A binder for this site on a DUF1579 domain-containing protein from Gammaproteobacteria faces a chemically mixed surface. Strands carrying aromatic and other nonpolar side chains lie beside polar loops rich in lysine and arginine, so burying one kind of group means accommodating the other. The starting design is a 72-residue helical minibinder. All structures and outcomes are computed, not measured, with each effect taken from a comparison of how predicted interfaces score.

Target sequence: MKAFLVLIVLAFSVHAEKSYQISANAPEQTKHYAPLLGEWTITDSSLDKEGNWQQGRGADWNWYTILDGHAIQDDWISPSLSVEVEEGKRGFGTNIRIYNPTDKRWNQIWVSSNSRKFDNFTATFIDGKIVMRGFYVGNETRVTFYDMKENTFDWKMEFQDKDNPEVWKEVYRIHGDRKK

Starting binder sequence: SREDALKKLRYMMQLFAIRQGYMDDEDERDFRRAAAEAGLTDDEIEAVVDYLKAGLSDPDALEDLLADARRR

Co-folded model of the target and the binder:
Amino acid sequence: MKAFLVLIVLAFSVHAEKSYQISANAPEQTKHYAPLLGEWTITDSSLDKEGNWQQGRGADWNWYTILDGHAIQDDWISPSLSVEVEEGKRGFGTNIRIYNPTDKRWNQIWVSSNSRKFDNFTATFIDGKIVMRGFYVGNETRVTFYDMKENTFDWKMEFQDKDNPEVWKEVYRIHGDRKK
Amino acid sequence: SREDALKKLRYMMQLFAIRQGYMDDEDERDFRRAAAEAGLTDDEIEAVVDYLKAGLSDPDALEDLLADARRR
């Protein structure tokens, strides 16, 4: 007489959680982005062709560590997932950021669902600010993270004037409020 | 001038790129108006607007889109 053993297999949902730990073995400068780690609600605005600032759709902006705490990644979703939008009307992007102590700067890529490109930037930490440089959407571009506090930060994007290289025009603004 | 109007059109595409490709109905109407003022043909306008409505926004694509429309 063979006993029939019924094996009940419980299906477990395993969700990969984000890491927020910077490795003790990473360059100390990896901590330049430490104030930004976590989840943020974004308010944004852009300069229109008439020189007026227009409110954007906002975003979720979520910052975490990757590569065993050696690099920083952030995910951008606009508008926030809490806002209902017509199918296909949501924007998605990500940045991957890693400090190179030999060059004394950050290397970064921006990847977005709308451009289908890898946009390269470098960044440095100066006077409590993160200053990024790159060539973006046909412009020499400067981005500054500033007034970084526990629960808020400000951010701006500037394009260099093609004829007057000392002139920078602010074209996009972000204010972050920490969700937690 | 046409050159100035094309610069404005390119700037509008740069703004859409910054906004991750978002363009509402008012934005589309404004883009169509600016494109007509720039002297784009109906075929050129539709090619660029179709590209934008697909959620794409690379301003570097503008010249290729116009060239493709002219071959139609």
């Amino acid at each position: 007489m063979k006993a029939f053993l019924v094996l009940i297999v419980l299906a477990f949902s395993v969700h990969a959680e984000k890491s927020y730990q910077i490795s003790a073995n990473a360059p100390e400068q990896t901590k330049h982005y430490a104030p930004l780690l976590g989840e943020w609600t974004i308010t944004d605005s852009s300069l229109d062709k008439e020189g007026n600032w227009q409110q954007g759709r906002g975003a979720d902006w979520n910052w975490y560590t990757i590569l065993d705490g050696h690099a920083i990644q952030d995910d951008w979703i606009s508008p926030s997932l809490s806002v209902e939008v017509e199918e296909g009307k949501r924007g998605f992007g990500t940045n991957i950021r890693i400090y190179n102590p030999t060059d004394k700067r950050w290397n970064q890529i921006w990847v977005s669902s709308n451009s289908r490109k890898f946009d390269n930037f470098t960044a440095t930490f100066i006077d409590g600010k993160i200053v990024m440089r790159g060539f973006y959407v046909g412009n020499e571009t400067r981005v500054t993270f500033y007034d970084m506090k526990e629960n808020t930060f400000d951010w701006k994007m500037e394009f260099q004037d093609k004829d007057n290289p000392e002139v920078w025009k602010e074209v996009y603004r972000i204010h972050g409020d920490r969700k937690k | 001038s046409r050159e100035d109007a094309l610069k404005k059109l390119r700037y509008m595409m740069q703004l859409f790129a910054i906004r991750q490709g978002y363009m509402d109905d008012e934005d589309e109407r404004d883009f169509r108006r600016a494109a007509a003022e720039a002297g784009l043909t109906d075929d050129e306008i539709e090619a660029v607007v179709d590209y934008l409505k697909a959620g794409l926004s690379d301003p570097d694509a503008l010249e290729d889109l116009l060239a493709d429309a002219r071959r139609r």

## Design 1: Leu56Phe

Leu56Phe scores level with the starting design. In a binder loop, Leu56 only grazes target Asn114, whereas the phenylalanine lies against target Arg116. Binder Gln20 gains contacts, but hydrogen bonds to target Ser46, Asn114 and Asn139 are lost, and these changes may cancel. The mutation is not kept.

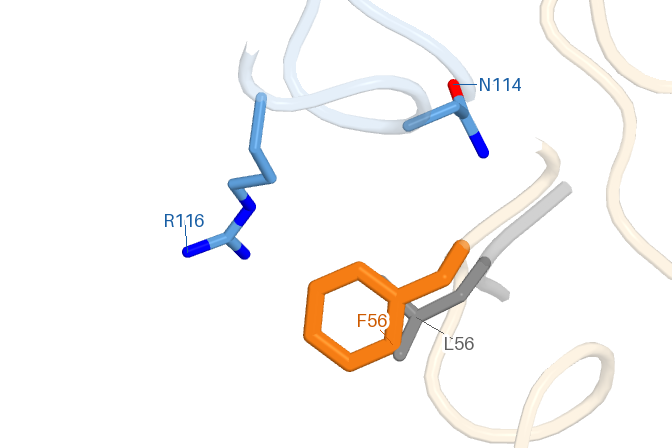
Leu56Phe beside target Asn114 and Arg116, with the old side chain gray, the new one orange and target residues blue. The close-ups each come from a single predicted structure, whose polar contacts are dashed; the text counts only contacts that most of the models share.

## Design 2: Gln20Gly

With Gln20Gly, predicted affinity is essentially unchanged. Gln20, in the loop after the binder's first helix, hydrogen bonds to target Trp76 and touches Gly91. Glycine gives up the Trp76 bond but pairs its backbone with that of Gly91, which may compensate. The starting design remains the best so far.

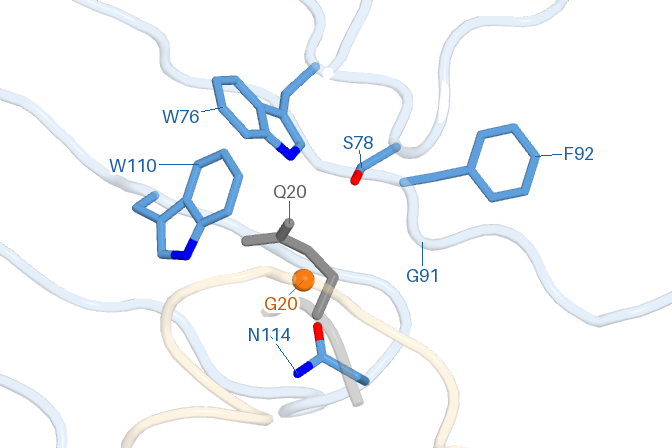
Gln20Gly near target Trp76, Ser78, Gly91 and Asn114.

## Design 3: Leu15His

Leu15His also ranks alongside the starting design and is set aside. Leu15, in the first helix, rests against target Asp48, while the more polar histidine only brushes Ser46, Leu47 and Asp48. Contacts elsewhere are both gained and lost, and the leucine's packing appears to contribute little.

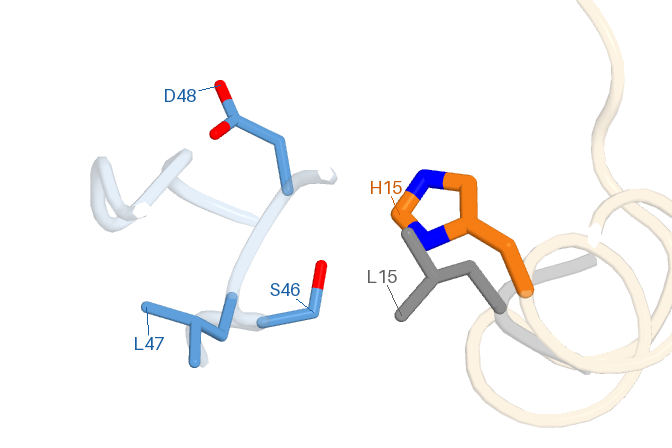
Leu15His with target Ser46, Leu47 and Asp48.

## Design 4: Ile18Leu/Tyr22Val

Predicted affinity falls with Ile18Leu/Tyr22Val. In the starting design, Ile18 of the first helix sits against target Met157 and Tyr172, and the loop residue Tyr22 against target Arg57. The mutant cannot be placed reliably, so its contacts are unknown. Either the reshaped side chain at 18 or the missing ring at 22 could be responsible.

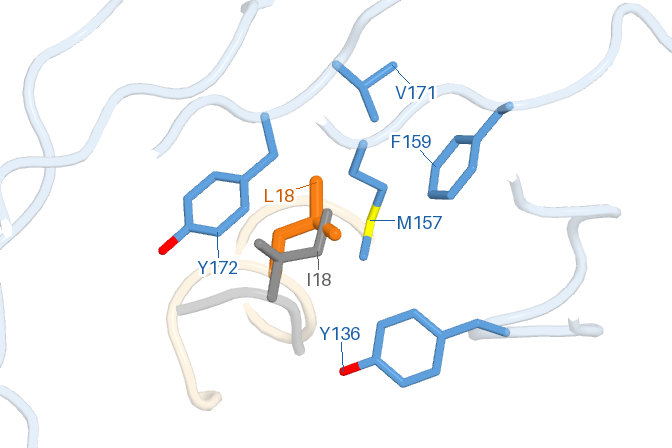
Ile18Leu near target Met157, Phe159 and Tyr172.

## Design 5: Ile18Val/Gln20Lys

Ile18Val/Gln20Lys scores far below the starting design, again without a trustworthy binding geometry. Valine offers less nonpolar surface to target Met157 and Tyr172, and lysine puts a positive charge near target Arg57. Both are plausible costs, but they cannot be separated here. Neither double mutant is carried forward.

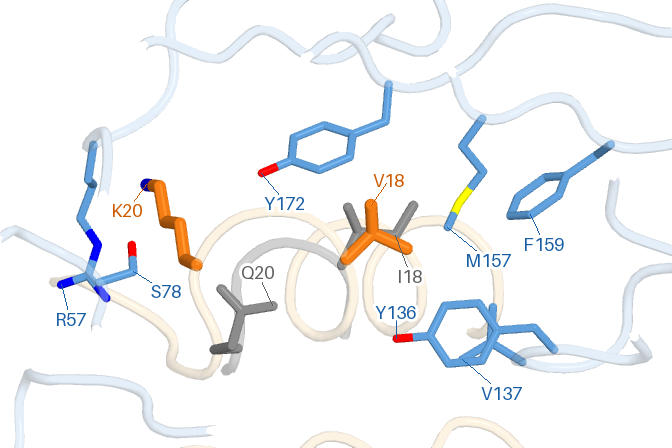
Ile18Val/Gln20Lys with target Arg57, Met157, Phe159 and Tyr172.

## Design 6: Gln20Ser

Gln20Ser is predicted to strengthen binding and becomes the best design so far. Serine retains the hydrogen bond to target Trp76 and the contact with Gly91, while its backbone now hydrogen bonds to target Arg57 and Asn114. Binder Tyr22 also reaches target Lys89, although bonds from binder Arg19 and Ser57 are lost. A short hydroxyl side chain may let the loop settle closer while still bonding to Trp76, which glycine cannot do through a side chain.

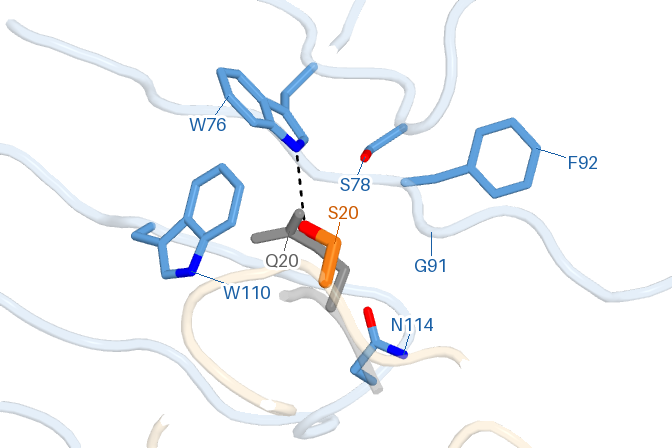
Gln20Ser among target Trp76, Gly91, Trp110 and Asn114.

## Design 7: Lys8Leu

Adding Lys8Leu lowers predicted affinity relative to the Ser20 design, and it is dropped. Lys8, in the first helix, scarcely meets target Lys49, whereas leucine packs against it. Other contacts appear too, but binder Tyr11 loses its packing with target Leu47 and binder Met12 loses Lys49. The new contacts may come at the expense of more useful ones.

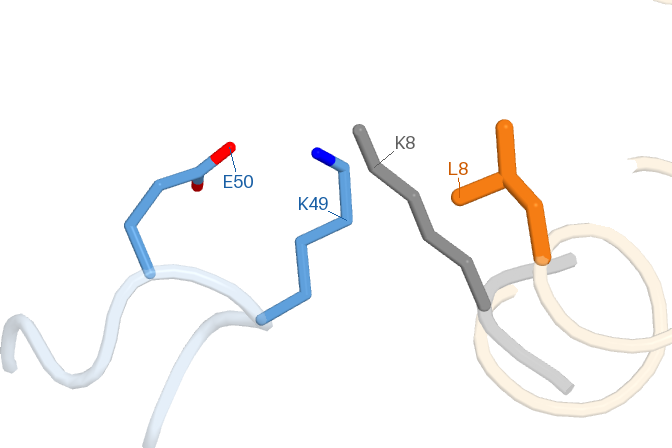
Lys8Leu next to target Lys49 and Glu50.

## Design 8: Tyr22Asp/Ala34Leu

Tyr22Asp/Ala34Leu ranks better than the best design so far, and both mutations are carried forward. Tyr22 lay against target Arg57 and Lys89, while aspartate stays at Arg57 and forms a salt bridge with it. In the binder's second helix, Ala34 had no stable contact, but leucine reaches target Lys49, which also gains a salt bridge from binder Asp30. Carboxylates suit these cationic groups and leucine suits the lysine's hydrocarbon stem, although neither mutation can be credited alone.

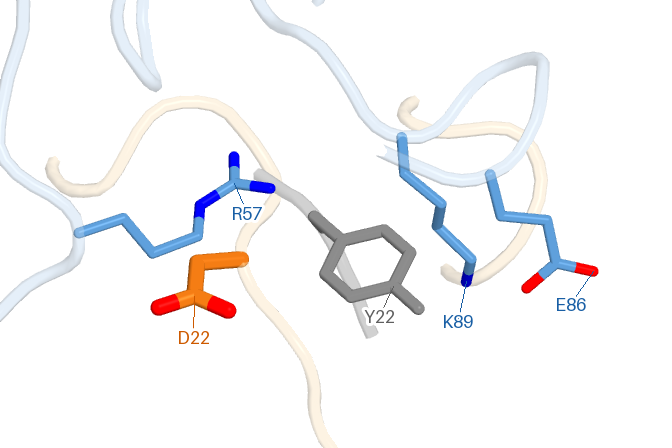
Tyr22Asp with target Arg57, Glu86 and Lys89.

## Design 9: Ser20Gln/Asp22Phe

Ser20Gln/Asp22Phe leaves predicted affinity about where it was. Gln20 trades serine's hydrogen bond to target Trp76 for one to Ser112 and lies against Trp110 and Asn114. Phe22 gives up the Arg57 salt bridge and covers target Gly88, Lys89 and Arg90. The binder loop seems to have an alternative, comparable fit, but Ser20 and Asp22 are retained.

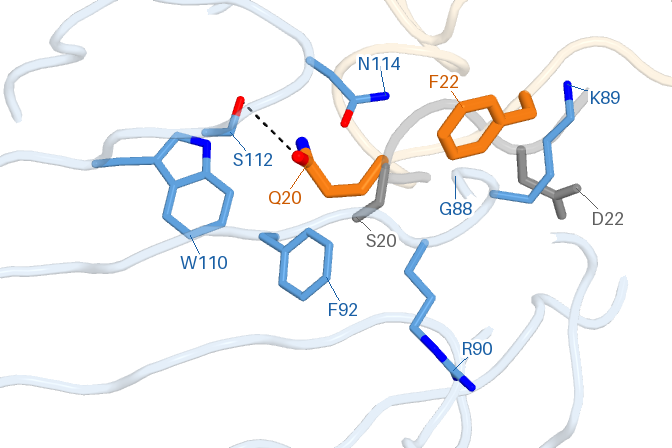
Ser20Gln/Asp22Phe near target Lys89, Arg90, Trp110, Ser112 and Asn114.

## Design 10: Ser57Thr

Predicted affinity rises with Ser57Thr, giving a new best design so far. Ser57, in the loop before the binder's fourth helix, hydrogen bonds to the backbone of target Asn114. Threonine keeps the backbone pairing, adds packing against Asn114 and hydrogen bonds to the backbone of Ser115. The backbone of binder Lys53 also bonds to target Lys89. The extra methyl group probably improves the fit without sacrificing the hydroxyl.

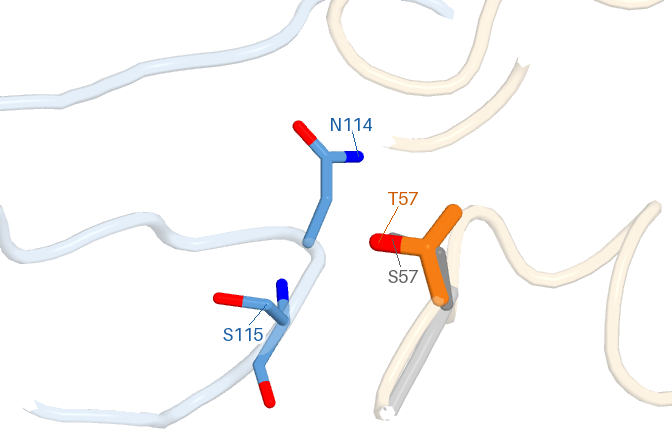
Ser57Thr against target Asn114 and Ser115.

## Design 11: Ser20Asp/Asp58Ser

Ser20Asp/Asp58Ser is predicted to weaken binding sharply and is discarded. Asp20 still hydrogen bonds to target Trp76 and adds Ser78, but loses the backbone bond to Arg57. Ser58 cannot form the salt bridge that binder Asp58 made with target Lys117. Binder Asp60 loses its bridge to that lysine too, and Thr57 loses its new contacts. The loosened loop is a plausible cause, though a charge at position 20 may also be costly.

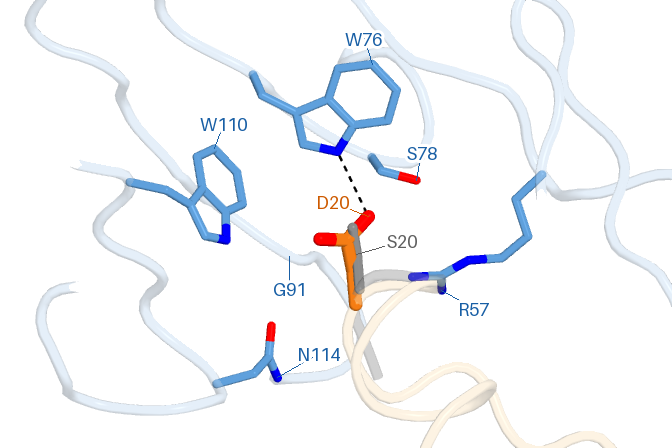
Ser20Asp with target Arg57, Trp76, Ser78 and Asn114.

## Design 12: Arg19Ser

Arg19Ser scores below the best design so far, so arginine stays. From the end of the first helix, Arg19 contacts and hydrogen bonds to target Ser46. Serine, apparently too short to do so, only skims target Ser78 and Tyr172. Neighboring binder Ser20 also loses its backbone bond to target Asn114, suggesting that arginine helps position the loop.

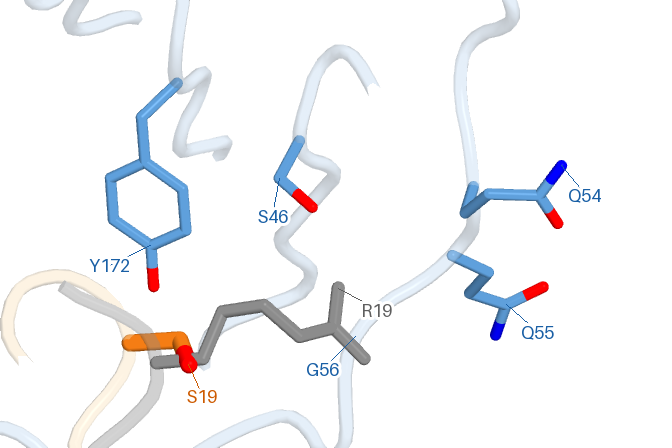
Arg19Ser near target Ser46, Gln55 and Tyr172.

## Design 13: Asp58Val

Predicted affinity is lower with Asp58Val, which is not kept. The salt bridge to target Lys117 disappears, and valine finds no lasting partner. Binder Pro59 also leaves target Val137, and binder Asp60 loses Lys117. This single mutation echoes design 11 and suggests that the carboxylate at 58 anchors the start of the fourth helix.

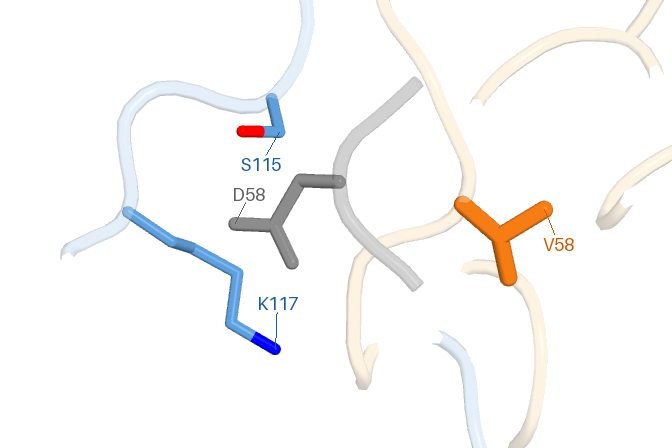
Asp58Val beside target Ser115 and Lys117.

## Design 14: Leu15Glu

Leu15Glu ranks worse than the best design so far and is dropped. Leu15 here makes only glancing contacts, whereas glutamate presses against target Asp48, and binder Tyr11 loses its contact with target Val171. Since histidine was tolerated earlier, repulsion between carboxylates is a likelier explanation than the loss of leucine itself.

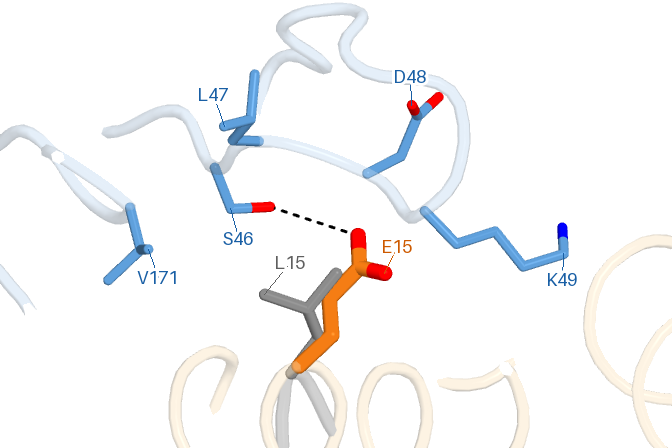
Leu15Glu with target Ser46, Asp48 and Val171.

## Design 15: Tyr11Trp

Tyr11Trp causes a large fall in predicted affinity. Tyr11, in the first helix, hydrogen bonds to the backbone of target Leu47 and nestles among Leu47, Asp48, Lys49 and Val171. Tryptophan keeps only the contacts with Asp48 and Lys49. The bulkier ring, lacking a hydroxyl, appears unable to reproduce the tyrosine's fit.

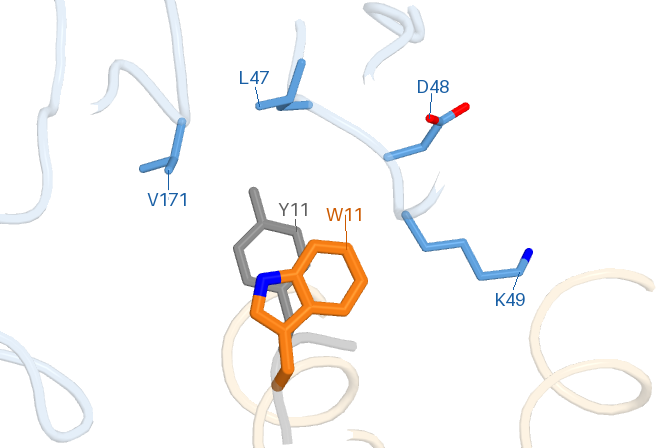
Tyr11Trp among target Leu47, Asp48, Lys49 and Val171.

## The final design and what the target favors

The best design overall is design 10, which carries Gln20Ser/Tyr22Asp/Ala34Leu/Ser57Thr. It ranks far better than the starting design, and its interface is predicted with confidence.

Final binder sequence: SREDALKKLRYMMQLFAIRSGDMDDEDERDFRRLAAEAGLTDDEIEAVVDYLKAGLTDPDALEDLLADARRR

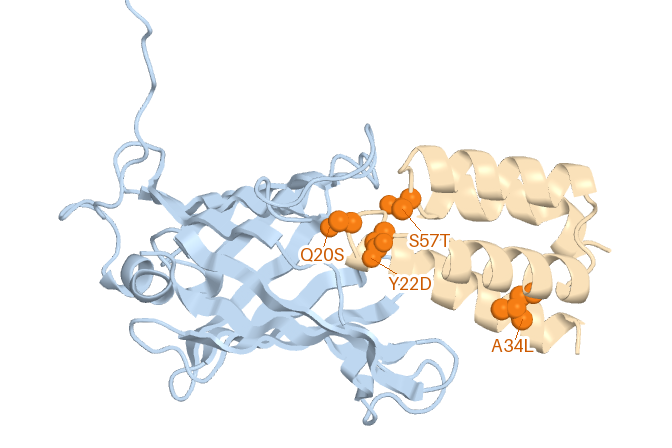
The final complex, with the target pale blue, the binder pale orange and side chains that differ from the start as orange spheres.

Along the binder's first helix, the predictions favor tyrosine at 11 to bond with the target Leu47 backbone and a long hydrogen-bonding side chain, arginine, at 19 to reach target Ser46. Ile18 covers the nonpolar patch of target Met157, Phe159 and Tyr172 and seems worth preserving, although it was changed only in double mutants.

In the binder's loops, they favor small hydroxyl side chains, with serine at 20 facing target Trp76 and threonine at 57 facing Asn114 and Ser115. They also favor carboxylates opposite the target's positive charges, most clearly Asp58, which joins binder Asp60 at target Lys117. Asp22 at target Arg57 and Leu34 at target Lys49 are supported only as a pair, and phenylalanine at 22 does about as well when combined with Gln20.

The changes to avoid are tryptophan at 11, an acid at 15 beside target Asp48, leucine at 8, serine at 19 and removal of the charge at 58. Charged residues at 20 are also suspect, though both were tried alongside another mutation.